# Side-chain swaps in a minibinder against a Paenibacillus DUF7662 protein

A tryptophan on a strand is the landmark of the site considered here, which also takes in helices and a glycine–tyrosine loop. The target is a DUF7662 domain-containing protein from an unclassified Paenibacillus, possibly represented by one domain, and the binder has 94 residues. Every structure and binding outcome below comes from computation rather than experiment.

Target sequence: MSKYDRLNDYLKNQIEIKLSYSELQQVIGYPLPPSAHTDRTWWGNTMNPTRTQAHAWLTAGWKVKGVDLGKSVIFIRNDVDSR

Starting binder: QSSSPAAAIVELIFSLQYLATSNFLEELEEIKKKKGKDGKKAIKKAKKRLIELYESRIEFLKELKKKYKDSPEAKKAINKAIKIYKKKKKKAKQ

Co-folded model of the target and the binder:
Amino acid sequence: MSKYDRLNDYLKNQIEIKLSYSELQQVIGYPLPPSAHTDRTWWGNTMNPTRTQAHAWLTAGWKVKGVDLGKSVIFIRNDVDSR
Amino acid sequence: QSSSPAAAIVELIFSLQYLATSNFLEELEEIKKKKGKDGKKAIKKAKKRLIELYESRIEFLKELKKKYKDSPEAKKAINKAIKIYKKKKKKAKQ
């Protein structure tokens, strides 16, 4: 199953996506900072002003579901149907 | 509301890219406050890197559009993002 097939399955059945650090850095065109590799709290879902990276995914309607430090991150869509 | 999952993923990608650009632009504004030869060298280097960043994002988005060719909503979002980066690249060259 290719990486594109896995993405298609997520689009059909779920609103989450797993990205490797390599894929994420390719997407943004910039290396992730050392904190992203070593500090799980860097990935926290907070609107704290110092957590500007969290502002990016949260304002797009997404949350970090989990992180495997140095390897991958899972984003989930922050659904408006949640009460 | 009822945006497709493909379009939602494209919006995440664009927002992550926007964050990286916003941080870089803030650093550029601080560099502009520096004076003399070192400030001018730093500004030139930052502009070159910014142009390369926009080029890389346009290339990535073109490949992403091939992947989502069957989603009109995703293609529309990708085309909008490409237009934004082309405009920013042109401005950065000025």

Each candidate carries one or more swaps in the binder and is compared with the reference, the best design up to that point. The first reference is the starting binder, which has no reliable modelled placement on the target.

## Candidate 1: L12I

The L12I swap diminishes predicted binding. It moves the branch point of a hydrophobic side chain in the binder's first helix closer to the backbone. Neither version docks convincingly, so no contact explains the decline, and the reference stands.

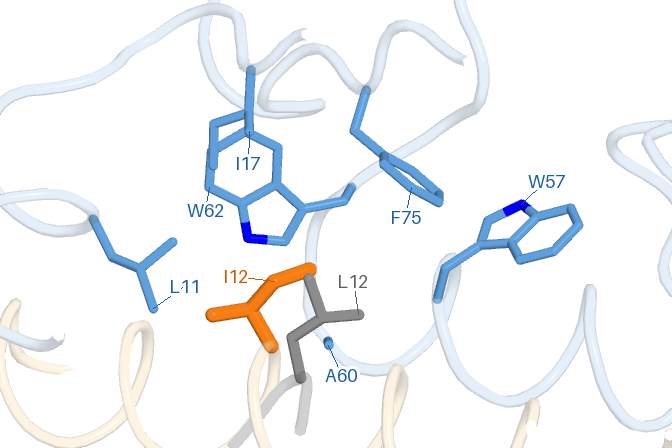
L12I near target I17, W57, W62 and F75, with the old side chain gray, the new one orange and target residues blue. Here and below, any dashes link polar atoms that lie close in one sampled model; some don't hold up in repeat predictions, and the text doesn't count them.

## Candidate 2: A6L, L53M and R57F

The A6L, L53M and R57F variant is predicted to be an impaired binder. It enlarges a side chain in the first helix, while the second gains a flexible methionine and trades a positive charge for an aromatic ring. The placement remains uncertain, and no single swap can be blamed.

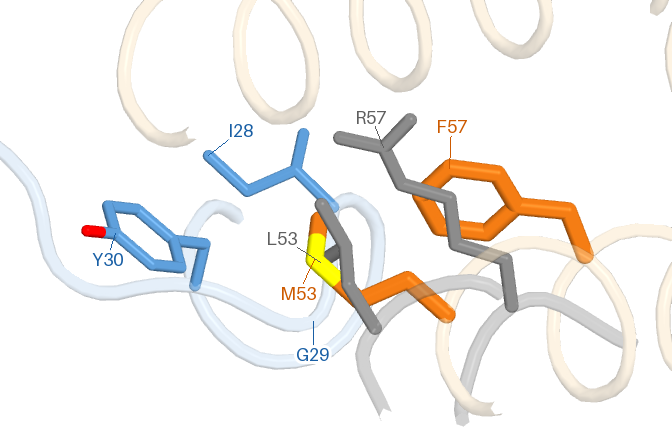
L53M and R57F beside target I28, G29 and Y30.

## Candidate 3: L12K, N23Q and K67W

In terms of predicted binding, L12K with N23Q and K67W is a step backward. The first helix gains a charge and a longer amide, and the second loses a charge to a bulky ring. With no dependable pose to explain the result, the starting binder remains the reference.

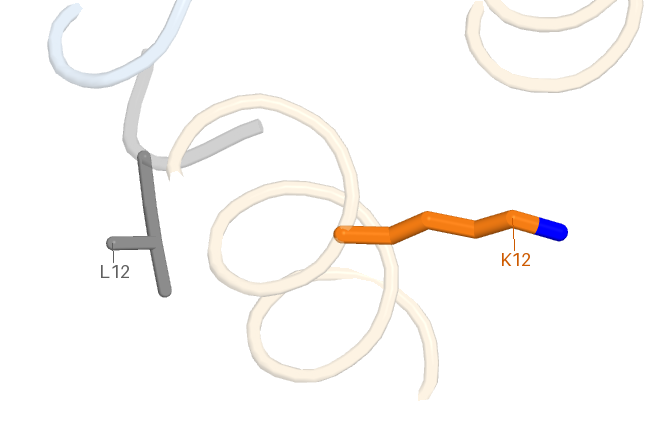
L12K, with the old binder laid onto the new pose and no target residue near enough to draw.

## Candidate 4: L19W, A20L and R57Q

The binder is changed by L19W, A20L and R57Q, and a large enhancement of predicted binding follows. A well-defined complex appears where there was none. In the binder's first helix, W19 lies against target W42, T52, Q53 and A56 and hydrogen-bonds to T52, while L20 meets target I28 and Y30. From the second helix, Q57 hydrogen-bonds to the backbone of target I28.

Tryptophan offers both a broad face and a hydrogen-bond donor, which plausibly suits this partly polar patch, although this candidate cannot apportion the credit. All three swaps carry forward into the new reference.

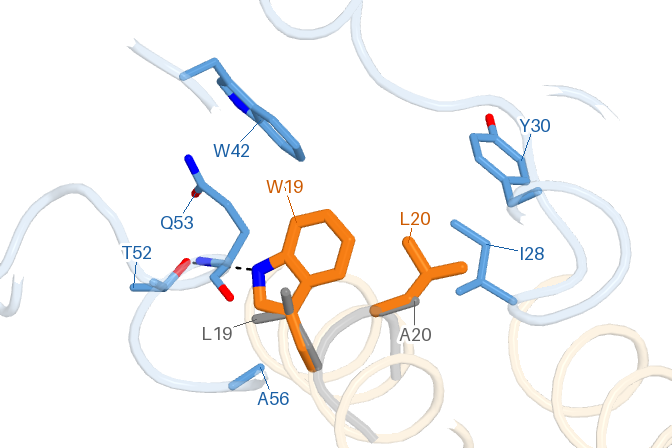
L19W and A20L among target I28, Y30, W42, T52, Q53 and A56.

## Candidate 5: S15M

Under S15M, the modelled interface becomes much weaker. Binder S15, in the first helix, hydrogen-bonds to the backbone of target A56. Methionine gives up that bond for nonpolar contact with target A56 and A60. Binder E11 also loses its salt bridge to target R77, and binder L16 its contact with target F75. The longer side chain may be nudging the helix out of place.

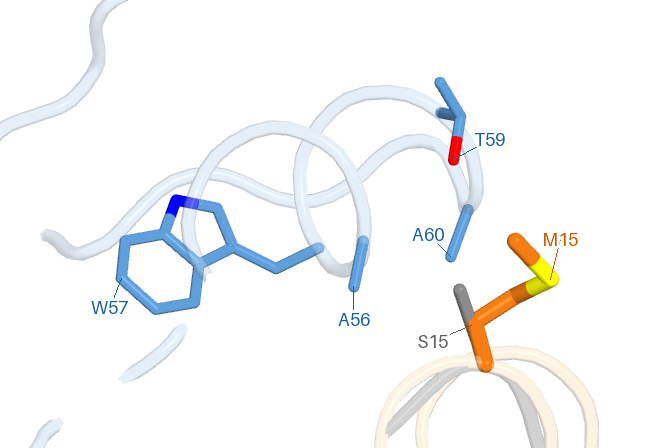
S15M beside target A56, W57, T59 and A60.

## Candidate 6: L12I

With L12I in place, now alongside the three retained swaps, predicted binding is far weaker than for the reference. Binder L12 nestles against target W57, W62 and F75, whereas the isoleucine variant has no reliable pose. The two residues are isomers, so this aromatic cluster appears to demand a particular shape. Isoleucine's lower helix propensity may also contribute.

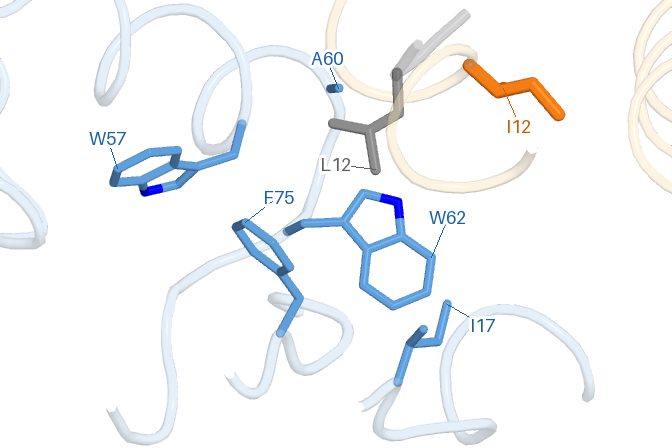
L12I facing target I17, W57, A60, W62 and F75.

## Candidate 7: I9T, L12V and Q57N

Combining I9T, L12V and Q57N greatly diminishes predicted binding. In the reference, binder I9 rests on target W62, L12 meets the aromatic cluster, and Q57 reaches the backbone of target I28. All three replacements are smaller, and the complex is no longer well defined. Valine branches early, like isoleucine, making position 12 a suspect, but the effects are not separated.

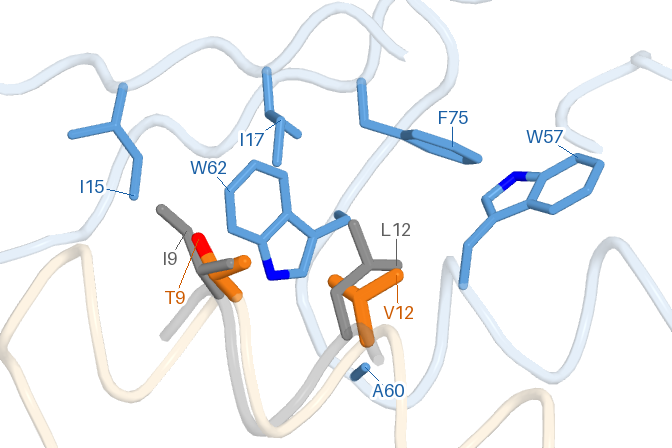
L12V and I9T, laid onto the earlier pose, near target I17, W57, W62 and F75.

## Candidate 8: F24Y

The F24Y variant is predicted to be a severely impaired binder. Either ring at this first-helix position contacts target Y30. Elsewhere, binder A8 gains contact with target W62, while binder F60 loses target Q26. The added hydroxyl may shift the fit, but these contacts do not readily explain so large a decline.

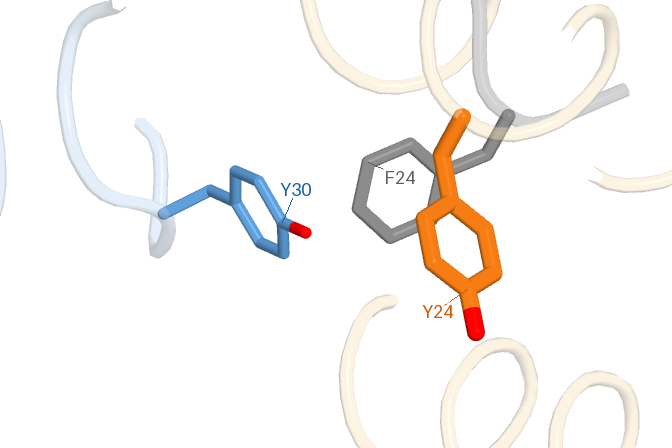
F24Y next to target Y30.

## Candidate 9: L20A

For predicted binding, L20A is neither a gain nor a loss. Alanine still touches target I28 and Y30, as leucine does. Binder E27 gains a hydrogen bond to target Y30, and binder F60 loses contact with target Q26. This reversal suggests that the earlier large gain rests mainly on L19W, R57Q or both. The reference keeps L20.

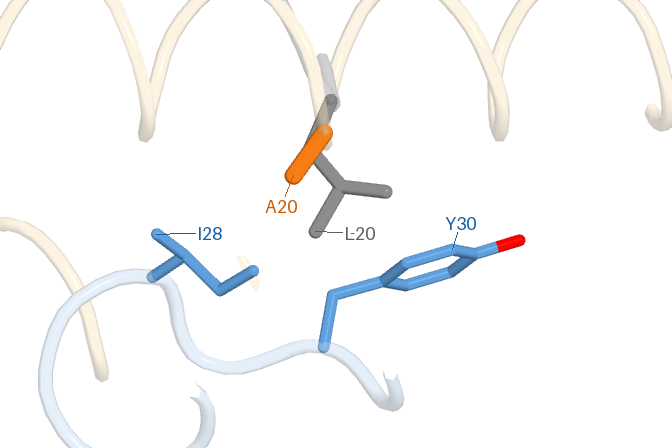
L20A beside target I28 and Y30.

## Candidate 10: W19N

The binder is changed by W19N, and severe impairment is predicted. Binder W19 spans target W42, T52, Q53 and A56, but with asparagine no trustworthy pose remains. An amide can still donate a hydrogen bond, so the ring's reach and broad surface are probably what this patch needs.

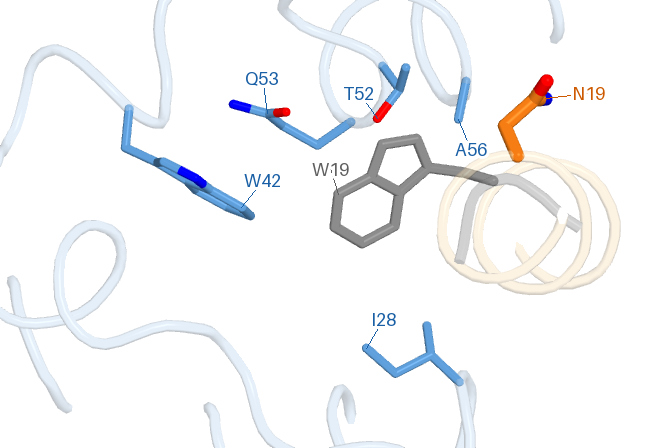
W19N amid target I28, W42, T52, Q53 and A56.

## Candidate 11: L53V

Under L53V, the interface is expected to become much weaker. Binder L53 extends from the second helix to target G29, and the valine variant fails to dock reliably. Glycine leaves the loop backbone exposed, and leucine may cover it in a way that the shorter, less helix-friendly valine cannot.

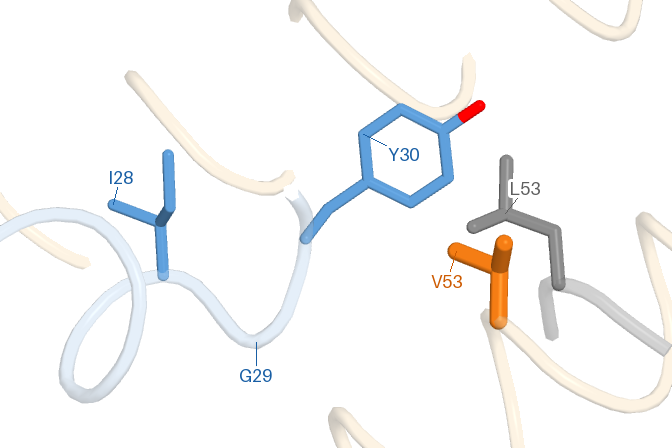
L53V near target I28, G29 and Y30.

## Candidate 12: S3G, Q17N and L20I

With S3G, Q17N and L20I in place, predicted binding falls far below that of the reference. Binder position 3, in a loop, brushes target R77 as serine and target R83 as glycine. In the first helix, N17 preserves the hydrogen bond from Q17 to the backbone of target V27, and I20 still meets target I28 and Y30. Binder L16, however, loses target F75. These modest changes do not identify a cause.

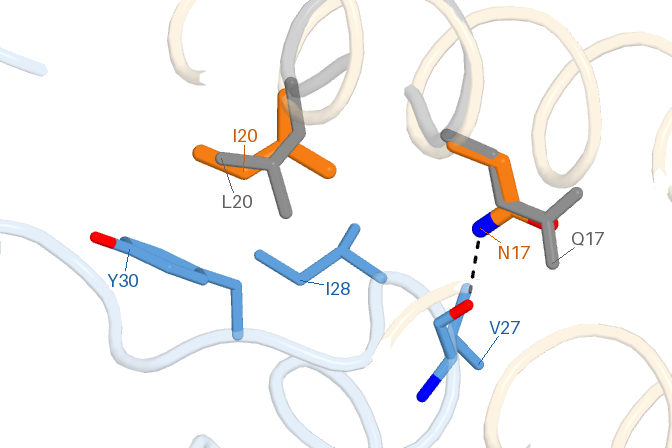
L20I and Q17N beside target V27, I28 and Y30.

## Candidate 13: N23E

The N23E swap enhances predicted binding. Binder N23, a helical turn beyond W19, only grazes target T52, whereas glutamate forms a hydrogen bond with it. The longer side chain probably brings a good acceptor within reach of the threonine. E23 joins the three earlier swaps in the new reference.

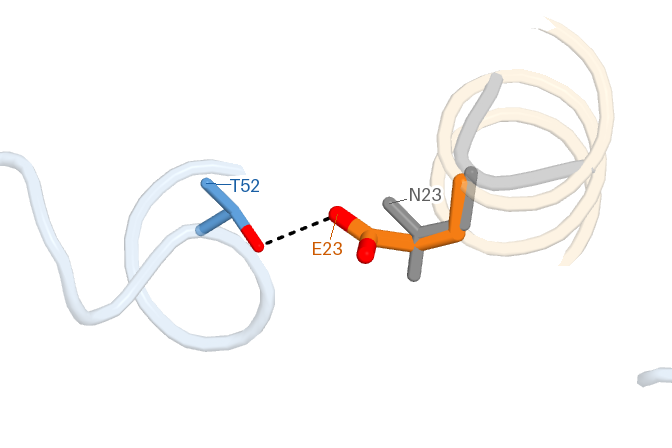
N23E next to target T52.

## Candidate 14: L53G

The L53G variant is predicted to be a much poorer binder. Leucine's packing against target G29 dwindles to a light touch on G29 and Y30. Binder Q17 gains contact with target I28, but the salt bridge from binder E11 to target R77 disappears, as does the contact of binder F60 with target Q26. As with valine, lost reach and a less stable helix are plausible causes.

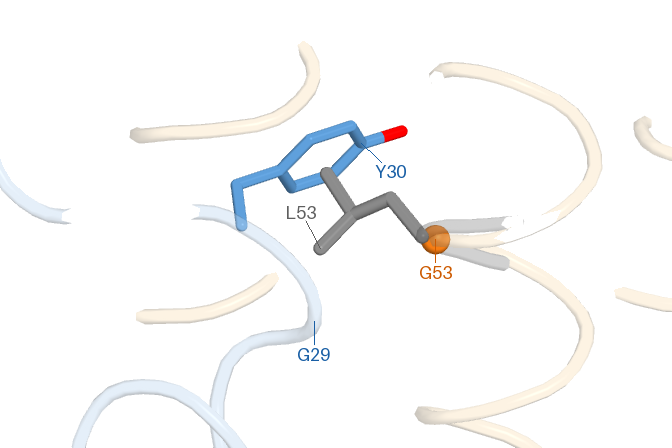
L53G near target G29 and Y30, with the old binder laid onto the new pose.

## Candidate 15: R49A

In terms of predicted binding, R49A is a long step backward. Binder R49, in the second helix, only skims target Y30, and alanine makes no lasting contact. The distant salt bridge between binder E11 and target R77 is also lost. Arginine may help set the overall pose, since its direct contact seems too slight to explain the drop.

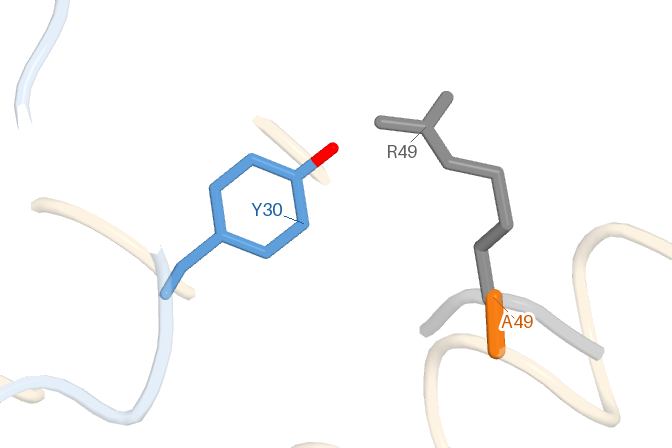
R49A near target Y30.

## Candidate 16: P5E, I13V and R49A

The binder is changed by P5E, I13V and R49A, with a large predicted impairment. At the start of the first helix, E5 lies against target I15, which proline hardly reaches. Binder V13 keeps the contact of I13 with target V27, while A49 again loses touch with target Y30. R49A is very costly alone and could account for this result.

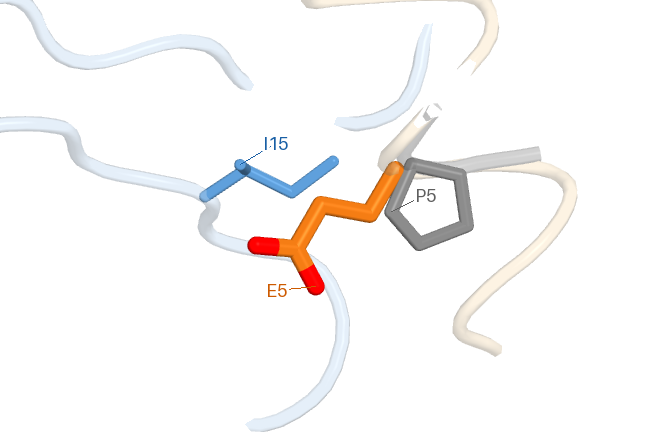
P5E beside target I15.

## Candidate 17: I13V, R49A and L53G

Under I13V, R49A and L53G, the modelled interface becomes far weaker. The original binder residues meet target V27, Y30 and G29, respectively, with R49 making only marginal contact. The variant has no dependable placement, consistent with combining two second-helix swaps that are each damaging alone.

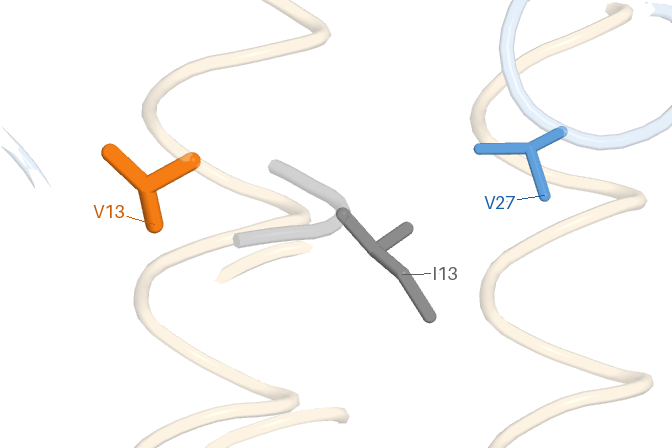
I13V near target V27, with the variant laid onto the earlier pose.

## Candidate 18: I13V

With only I13V in place, predicted binding is about the same as for the reference. Both side chains contact target V27, so isoleucine's extra carbon appears dispensable. This points toward the accompanying swaps as the source of the two preceding declines. The reference retains I13.

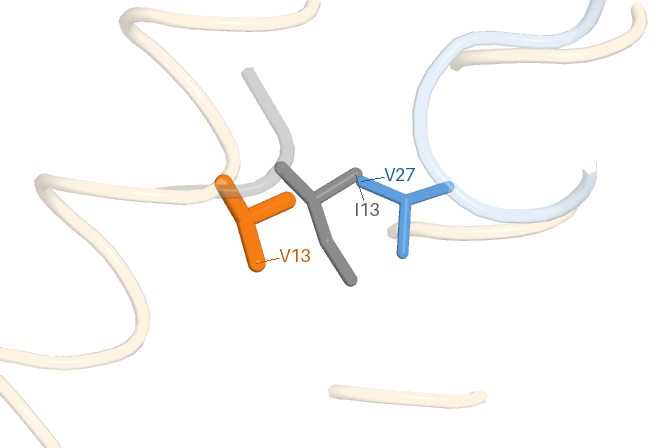
I13V beside target V27.

## Candidate 19: P5E, F24A and S56N

Together, P5E, F24A and S56N greatly diminish predicted binding. Binder E5 again settles against target I15. In the second helix, N56 packs against target G29 and hydrogen-bonds to its backbone, where serine makes only glancing contact. Binder A24, however, loses the contact of F24 with target Y30. That loss may outweigh the additions, though none of these swaps is tested alone.

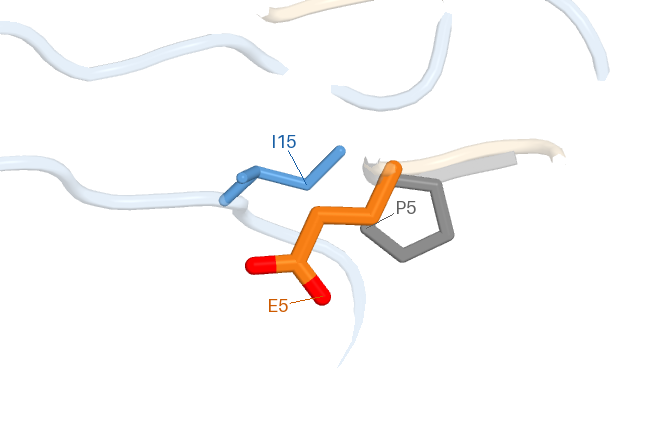
P5E next to target I15.

## The resulting design

The best design is candidate 13, carrying L19W, A20L, N23E and R57Q. It has a confidently modelled interface and far better predicted binding than the starting binder.

Final binder: QSSSPAAAIVELIFSLQYWLTSEFLEELEEIKKKKGKDGKKAIKKAKKRLIELYESQIEFLKELKKKYKDSPEAKKAINKAIKIYKKKKKKAKQ

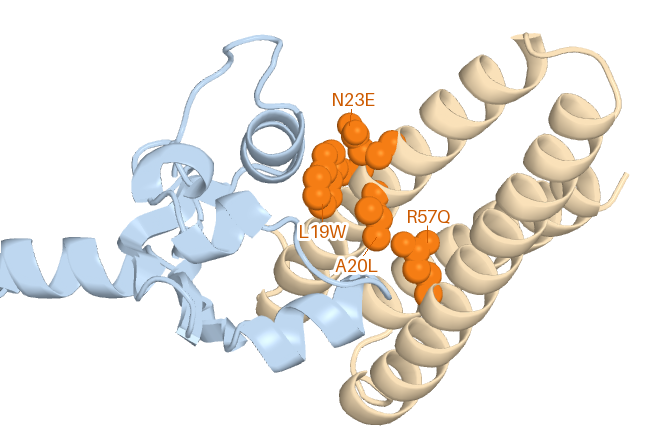
The whole final complex, with the target pale blue, the binder pale orange and side chains that differ from the start as orange spheres.

## What the predictions favor for this target

The predictions favor a first helix with two hydrophobic anchors: leucine at binder position 12, against target W57, W62 and F75, and tryptophan at 19, across target W42, T52, Q53 and A56. They also favor small, polar S15 at the backbone of target A56 and glutamate at 23, within reach of target T52. Binder E11 pairs with target R77, although it is never swapped directly.

Along target residues 26 to 30, the favored binder residues are phenylalanine at 24, leucine at 53 and arginine at 49, whose role remains unclear. Binder Q17 and Q57 supply hydrogen bonds to the target backbone, but neither is tested in isolation. Binder positions 13 and 20 are more forgiving, accepting valine and alanine, respectively.

The changes to avoid, by these predictions, are early branching at 12, methionine at 15, a small amide at 19, an added hydroxyl at 24, and shortening at 49 or 53. Even chemically conservative swaps can carry a large predicted cost, so side-chain shape appears to matter as much as chemical class.